Mutating a minibinder against a DUF1330 protein

The target is a DUF1330 domain-containing protein from Pseudomonadota.

Target sequence: MEAVNPTPEQLEQVLANTPKDQPVVMLNLLRFRDWAAYKDDEPELTGREAYKLYMQEAAECVKSVGAEVIWSGRSVGSLIAPPDESWDQVLLVRYPSIDAFMAMIESPDYKGIVRHRTAAVQDSRLVANLEG

Starting minibinder: SARAELEAALARYGVSPALQASFEHAFDLVDTGRDPERGARILARLFERRRGDRGAVEVLRWLFQRIRNSPNPKVRETGREVLPKAEAQLERLR

This is the structural model for those sequences.
């Protein structure tokens, strides 16, 4: 089952279960659409193009809450996974706290650009992790 | 390396950062062998969408010239089909 955007229920559970006084590292596994799927538009961009636009615009949002992309890589294959599972890119983004992450995704600036991510991504995982 | 050559071509022809990311992604799919047919489909569609962008078509000509010799028969066929179209398009854009 493909997943692109978090549900309110999953956000509430992660927020409730995550200590507020520790950094959180968000593991992003991303598989891009071949063609970006913007509402009401013919596809003009590949998914990868749309994701680049998202990251360019999201950079200030990430920085504004003290977050940082601490690792990124192009996926070359899954050695242990269910059949047919594949990823294009992996990102690790460190936030000073879960509240910093929530502040970012709820901000007007982020809400104004998240459509690019939704259009770009066919499937993803976003996993919150404590360091250590 | 082939990746470094692609990056040089992208810089030489002034391709936008978003389009550059897409070329690099499609090239990785082909070059690593992870999903070469998907990579070729993306490149062919980029040609159709970007045929008015001289810089993009220059990069695509380089890429199609490379993949027409692919060991994957479907990727090779795509390269052989689209390369003459890219060359003709560059003549039109002179």
């Amino acid at each position: 089952m493909e997943a692109v955007n978090p549900t309110p229920e999953q956000l509430e559970q992660v927020l409730a279960n995550t200590p507020k006084d520790q950094p959180v590292v968000m593991l992003n596994l991303l598989r891009f659409r071949d063609w970006a799927a913007y509402k009401d538009d013919e596809p003009e961009l590949t998914g990868r193009e749309a994701y680049k636009l998202y990251m360019q615009e999201a950079a200030e949002c990430v920085k504004s809450v003290g977050a940082e992309v601490i690792w990124s890589g192009r996926s070359v294959g899954s050695l242990i996974a269910p059949p047919d599972e594949s990823w294009d890119q992996v990102l690790l983004v460190r936030y000073p706290s879960i509240d910093a992450f929530m502040a970012m995704i709820e901000s007007p600036d982020y809400k104004g650009i998240v459509r690019h991510r939704t259009a770009a991504v066919q499937d993803s995982r976003l996993v919150a992790n404590l360091e250590g | 390396s082939a990746r470094a050559e692609l990056e040089a071509a992208l810089a030489r022809y002034g391709v936008s950062p978003a389009l550059q990311a897409s070329f690099e992604h499609a090239f990785d799919l082909v070059d690593t062998g992870r999903d070469p047919e998907r990579g070729a489909r993306i490149l062919a569609r980029l040609f159709e969408r970007r045929r008015g962008d001289r810089g993009a078509v220059e990069v695509l000509r380089w890429l199609f010239q490379r993949i027409r010799n692919s060991p994957n028969p479907k990727v090779r066929e795509t390269g052989r089909e689209v390369l003459p179209k890219a060359e003709a398009q560059l003549e039109r854009l002179r």

Every structure and binding outcome here is a computed prediction, untested by experiment.

In the starting binder, loop residue Arg34 touches target Val76, hydrogen-bonds to the Trp87 backbone and forms a salt bridge with Asp88. Binder Arg38, on helix 3, pairs with target Asp34 and Asp88 and hydrogen-bonds to the Phe32 backbone. Does R34A with R38G favour binding or disfavour it?

Result: The prediction strongly disfavours it. No reliable bound arrangement emerges, plausibly because both charged anchors are gone, though their contributions cannot be separated. The starting design remains the incumbent, our best so far.

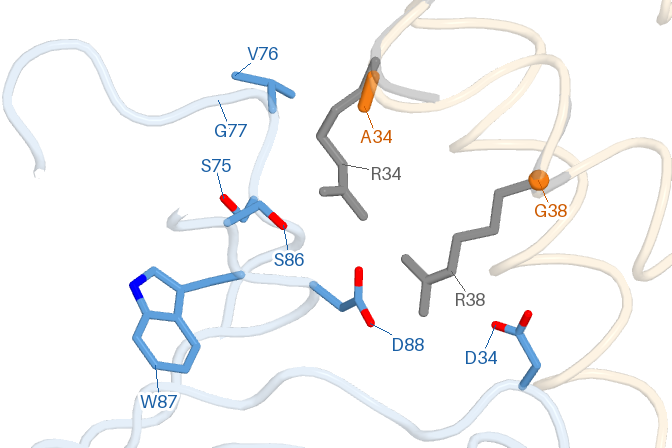
R34A and R38G on the earlier pose near target Asp34, Trp87 and Asp88, with old side chains gray, new ones orange and target residues blue. Dashes in these pictures mark polar contacts in a single prediction; the text counts only contacts that most of the models share.

R38K alone keeps a positive charge facing target Asp34 and Asp88. Does it reduce the binder's affinity?

Result: Yes, predicted affinity falls sharply, and the binder cannot be placed with confidence. Lysine's single amine probably cannot serve several partners as arginine's broad guanidinium group does.

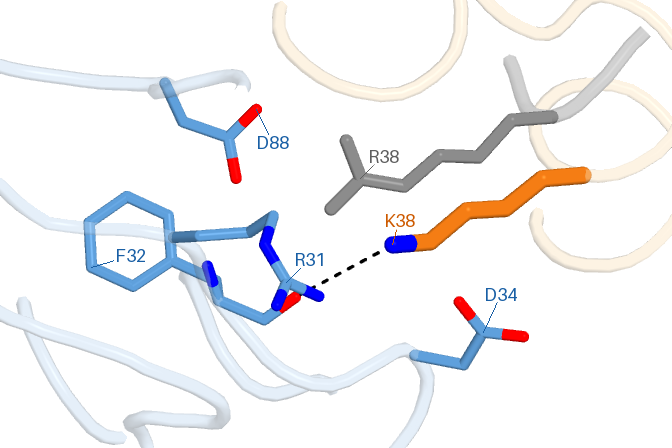
R38K near target Phe32, Asp34 and Asp88.

Judge the R38D mutant, which reverses the charge beside those aspartates: does binding drop?

Result: Yes, modelled binding drops steeply, leaving no dependable pose. A carboxylate would likely repel the acids that arginine attracts.

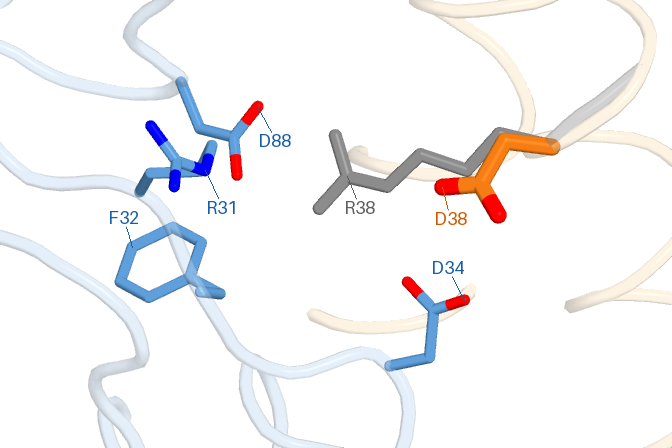
R38D on the earlier pose, near target Asp34 and Asp88.

On binder helix 2, Ala18 rests against target Glu49, Lys52 and Leu53, and His25 against target Arg48 and Asp88. Before A18K with H25N goes on an order sheet, tell me: does it hurt binding?

Result: Yes, predicted binding suffers badly, with no convincing complex. The lysine may repel target Lys52, or asparagine may lose the ring's packing; either mutation could be responsible.

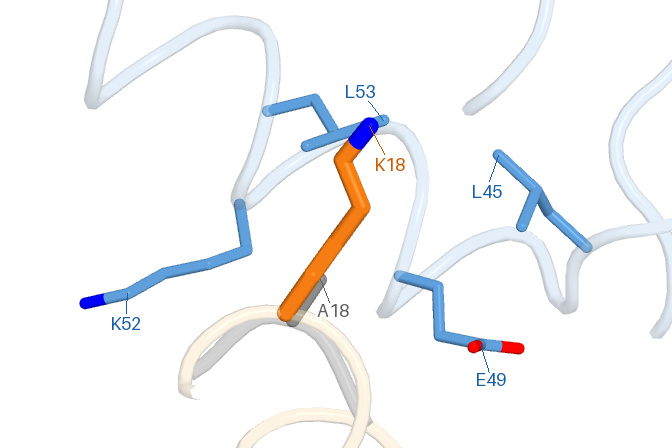
A18K on the earlier pose, near target Glu49, Lys52 and Leu53.

A18L gives the same alanine, beside target Glu49, Lys52 and Leu53, a larger nonpolar replacement. Does it favour binding or disfavour it?

Result: The prediction favours it, and this mutant becomes the incumbent. Leu18 lies against target Lys52 and Leu53, probably burying more hydrophobic surface. Binder Ser22 gains a hydrogen bond to target Glu49, and binder Arg34 one to the target's Ser75 backbone, while binder Leu46 leaves target Thr46.

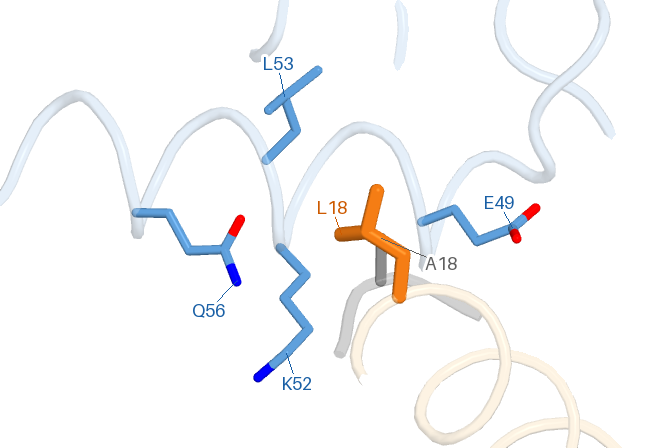
A18L beside target Glu49, Lys52 and Leu53.

Binder Arg38 still engages target Phe32, Asp34 and Asp88. Does the nonpolar mutation R38V reduce affinity?

Result: Yes, computed affinity decreases greatly, and the binder's placement becomes uncertain. The likely cause is that valine's side chain offers neither salt bridges nor hydrogen bonds.

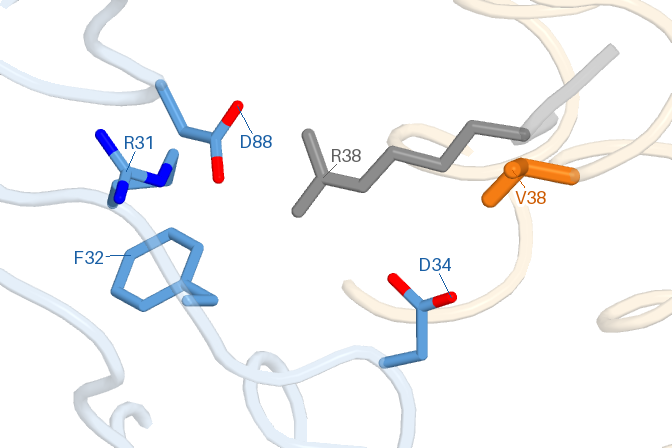
R38V on the earlier pose, near target Phe32, Asp34 and Asp88.

Judge R38K with Leu18 now in the binder and the arginine's partners unchanged: does binding drop?

Result: Yes, predicted binding plunges, again without a trustworthy pose. Better packing on helix 2 apparently cannot compensate for losing this arginine.

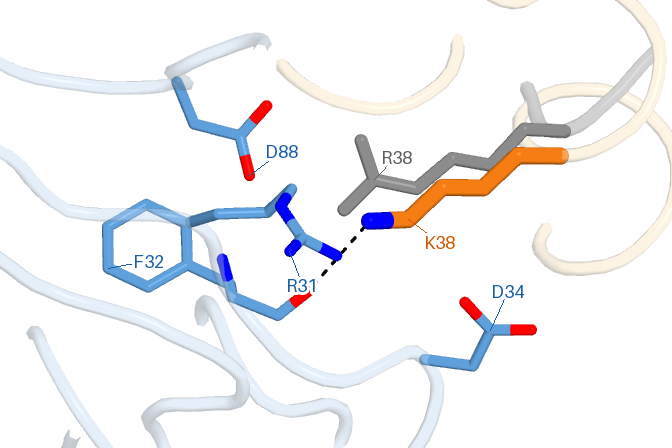
R38K among target Arg31, Phe32, Asp34 and Asp88.

Binder Asp28, on helix 2, leans on target Arg74 and forms a salt bridge with it. Suppose we order D28A together with R38Q, at the arginine spanning the target's two aspartates: does that hurt binding?

Result: Yes, modelled binding suffers severely, and no clear binding mode appears. Both mutations remove charge pairs, so both may contribute.

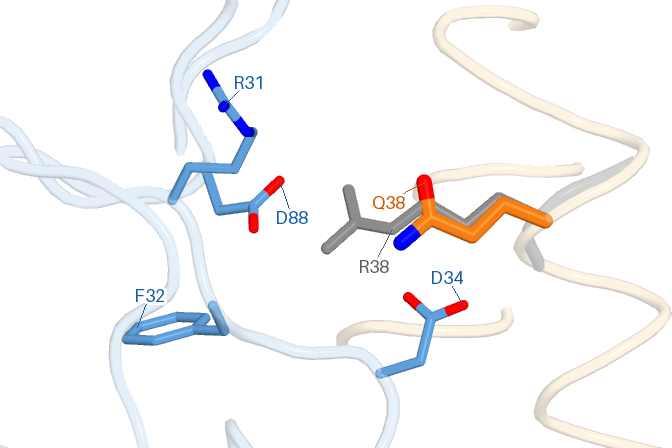
R38Q on the earlier pose, near target Asp34 and Asp88.

Binder Leu19, on helix 2, only grazes target Glu49, while binder Arg45, on helix 3, lies against target Trp35. Does L19S with R45A favour binding or disfavour it?

Result: It favours predicted binding, and both mutations enter the incumbent. Ser19 and Ala45 keep their predecessors' contacts, but the binder's Pro17 backbone gains a hydrogen bond to target Lys52, and binder Leu18 and Ser22 settle against target Glu49 and Thr46, respectively. Helix 2 may sit better, though neither mutation can be credited alone.

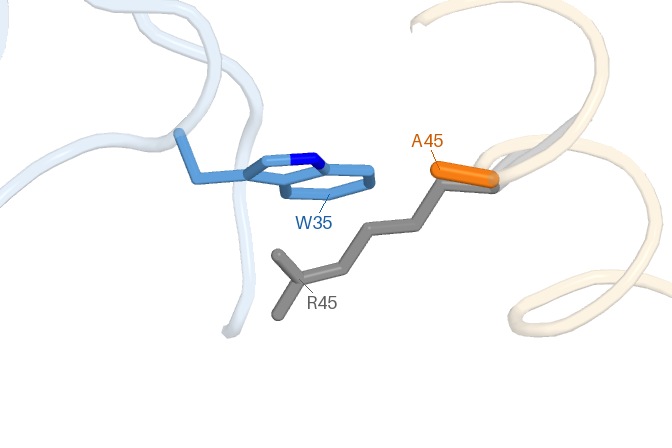
R45A beside target Trp35.

Binder Leu18 now touches target Glu49 and Lys52. Does L18R reduce affinity?

Result: Yes, predicted affinity falls a long way. Arg18 touches only Glu49. Binder Ser19 gains a hydrogen bond to that glutamate, but binder Ser22 loses its own, and Pro17 loses its bond to target Lys52. A positive charge may push that lysine away.

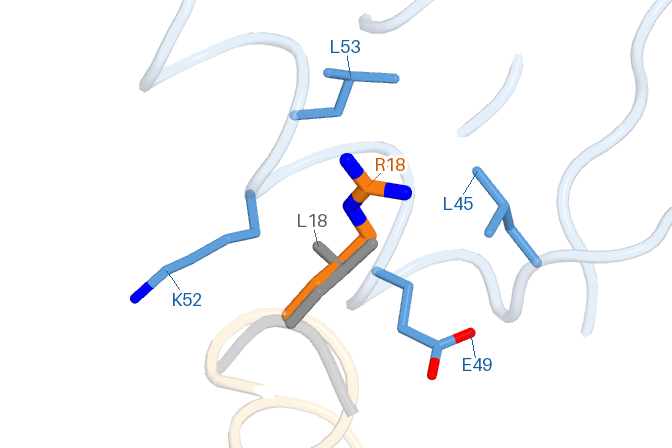
L18R near target Glu49 and Lys52.

Judge D28N, which puts an amide in place of the binder acid paired with target Arg74: does binding drop?

Result: Yes, computed binding drops heavily. Asn28 merely brushes target Arg74 and Ser75, and the binder's Pro17 hydrogen bond also disappears. Since the shape hardly changes, the charge seems to be what matters.

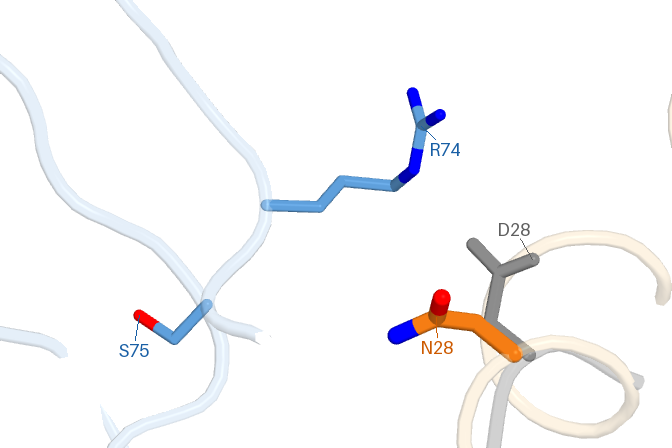
D28N beside target Arg74 and Ser75.

Binder Pro17 bonds through its backbone to target Lys52, and its neighbour Leu18 touches target Glu49 and Lys52. Before we order P17R with L18F, does the pair hurt binding?

Result: Yes, predicted binding suffers greatly. Phe18 spreads across target Leu45, Glu49, Lys52 and Leu53, yet Arg17 scarcely reaches Lys52 and the hydrogen bond is gone. Losing proline or adding bulk may unseat the helix, despite the wider contact.

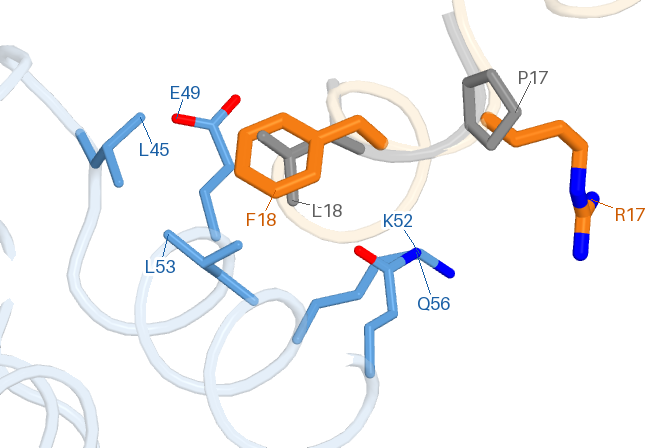
P17R and L18F near target Leu45, Glu49, Lys52 and Leu53.

Binder Ser19 skims target Glu49; the binder's Arg51, in a loop, and Ala56, on helix 4, make no lasting target contact. Do S19L, R51K and A56V together favour binding or disfavour it?

Result: The prediction disfavours them. Binder Leu19 presses on target Glu49 and Leu18 reaches target Leu53, but binder Ser22 loses its hold on Glu49 and Pro17 its hydrogen bond. Leucine may crowd helix 2, although the other two mutations, still without steady contacts, could act indirectly.

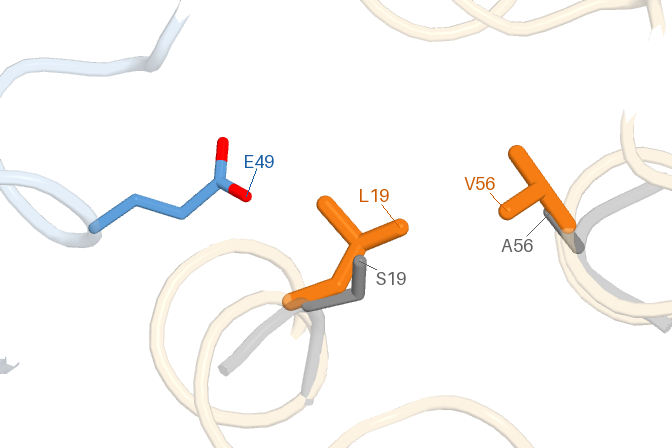
S19L and A56V, with target Glu49.

Near Ser19 and its faint contact with target Glu49, binder Ala21 touches target Arg48. On helix 3, binder Arg49 rests on target Trp35. Do S19K, A21E and R49N together reduce affinity?

Result: Yes, modelled affinity decreases sharply. Yet Glu21 forms salt bridges with target Arg48 and Lys52, Asn49 retains target Trp35, and Lys19 brushes target Leu45 and Glu49. Binder Arg34 loses packing against target Asp88, but the contacts do not explain so large a fall.

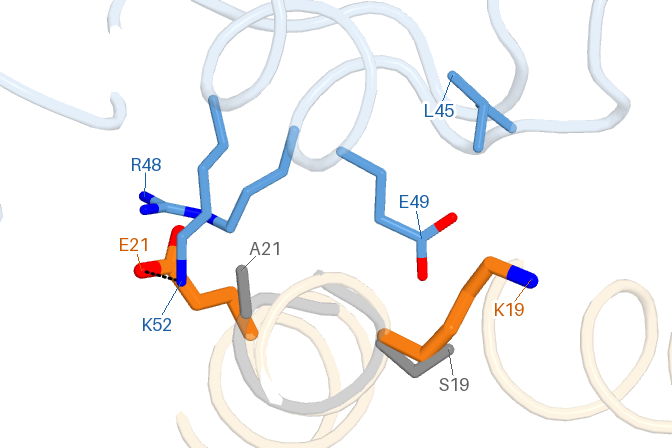
A21E and S19K near target Arg48, Glu49 and Lys52.

Judge H25F, which replaces the binder histidine lying against target Arg48 and Asp88: does binding drop?

Result: No, predicted binding holds about steady, and the incumbent stays. Phe25 keeps both contacts and adds target Phe32, with no evident net benefit.

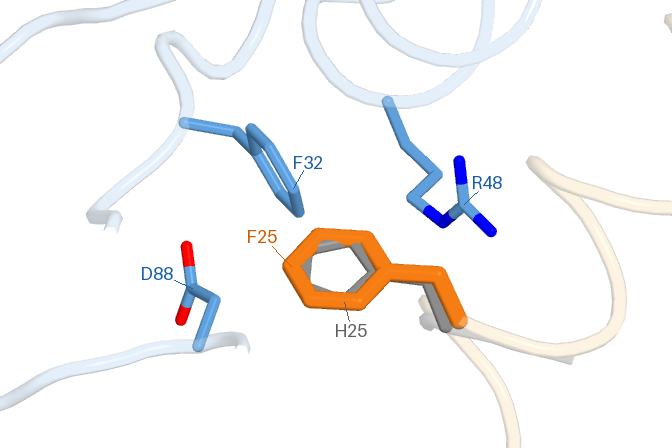
H25F beside target Phe32, Arg48 and Asp88.

Along binder helix 2, the Pro17 backbone bonds to target Lys52, Ala21 touches target Arg48, and His25 meets target Arg48 and Asp88. Before P17S, A21L and H25K go on the order sheet, do they hurt binding?

Result: Yes, predicted binding suffers badly, and no reliable complex emerges. Serine may loosen the helix, leucine may crowd the interface, or lysine may repel target Arg48; this mutant cannot tell us which.

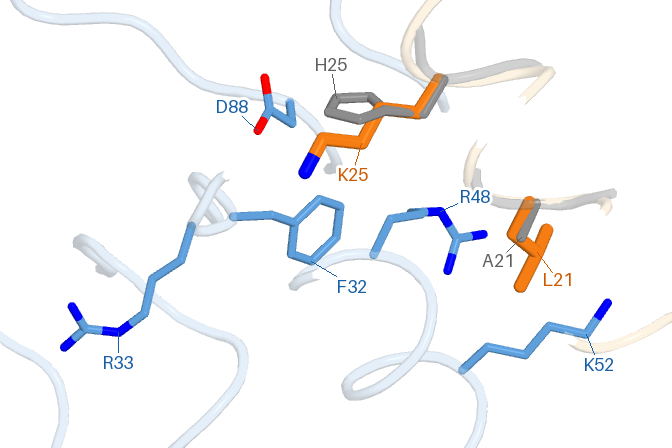
H25K and A21L on the earlier pose, near target Phe32, Arg48, Lys52 and Asp88.

The incumbent has His25 against target Arg48 and Asp88, Ala45 against target Trp35, and Arg68 on helix 4 without a steady target partner. Do H25F, A45R and R68K together favour binding or disfavour it?

Result: They favour predicted binding, making this the incumbent. Phe25 again adds target Phe32, Arg45 lies on target Trp35, and Lys68 finds no regular partner on the target. Since H25F alone is neutral, the gain seems to need at least one other mutation, but the contacts do not reveal which.

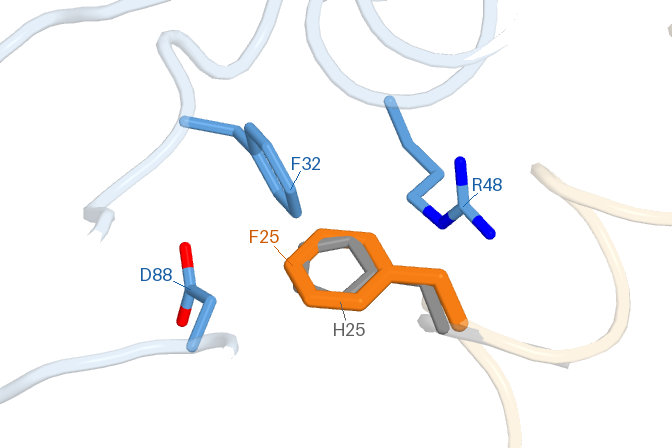
H25F among target Phe32, Arg48 and Asp88.

Binder Phe25 now sits against target Phe32, Arg48 and Asp88, while binder Ile42, on helix 3, touches target Asp34. Does F25W with I42L reduce affinity?

Result: Yes, computed affinity decreases. Trp25 keeps all three partners and adds a hydrogen bond to target Asp88, and Leu42 stays on target Asp34. Binder Leu18 and Asp28 gain packing against target Leu53 and Arg74, respectively, while binder Ser22 loses packing against target Thr46. The larger ring may shift helix 2, but I42L could equally be responsible.

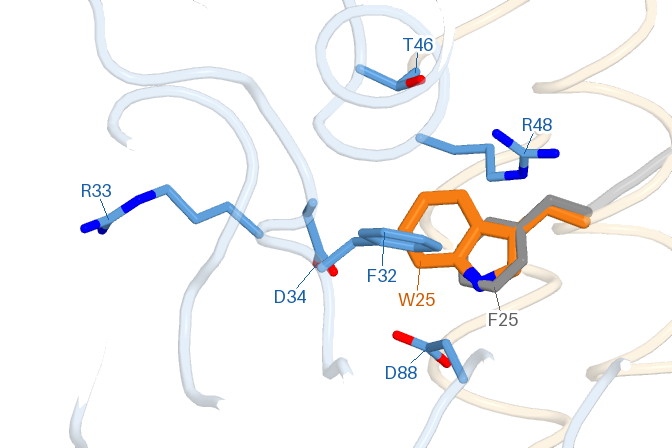
F25W near target Phe32, Thr46, Arg48 and Asp88.

The best design overall is therefore the incumbent carrying A18L, L19S, H25F and R68K, with position 45 back to arginine. It is predicted to bind far better than the start, through a confidently modelled interface.

Final minibinder: SARAELEAALARYGVSPLSQASFEFAFDLVDTGRDPERGARILARLFERRRGDRGAVEVLRWLFQRIKNSPNPKVRETGREVLPKAEAQLERLR

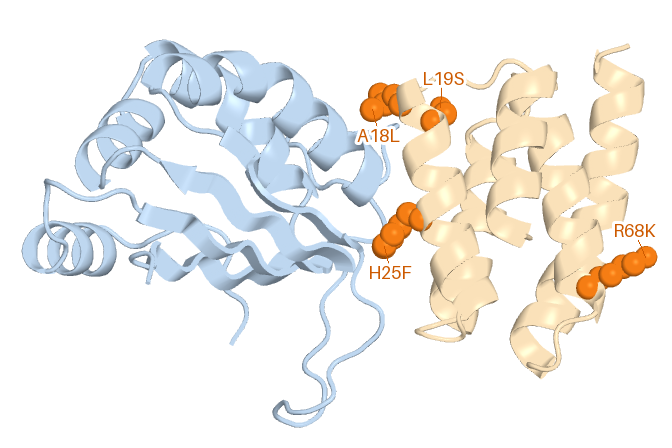
The final complex, with the target pale blue, the binder pale orange and the side chains that differ from the start as orange spheres.

What does this target want from a binder? The predictions favour arginine at binder position 38, spanning target Asp34 and Asp88 and bonding to the Phe32 backbone; even lysine is no substitute. They also favour aspartate at 28, paired with target Arg74. Binder Arg34 adds another salt bridge to target Asp88, although no mutant isolates its worth.

Along binder helix 2, the favoured arrangement has leucine at 18 against target Glu49 and Lys52, proline at 17, small residues at 19 and 21, and serine at 22 bonding to target Thr46 and Glu49. Of these, only the leucine is supported by single mutations. Position 25 accepts histidine or phenylalanine, and the best design combines phenylalanine there with binder Arg45 on target Trp35.

The predictions argue against replacing binder Arg38, neutralising Asp28 or putting a positive charge at 18, and less certainly against bulky residues at 19 or 21 and losing the ring at 25. Nor do they reward extra contacts as such: mutants that gain salt bridges or wider packing can still be predicted to bind worse.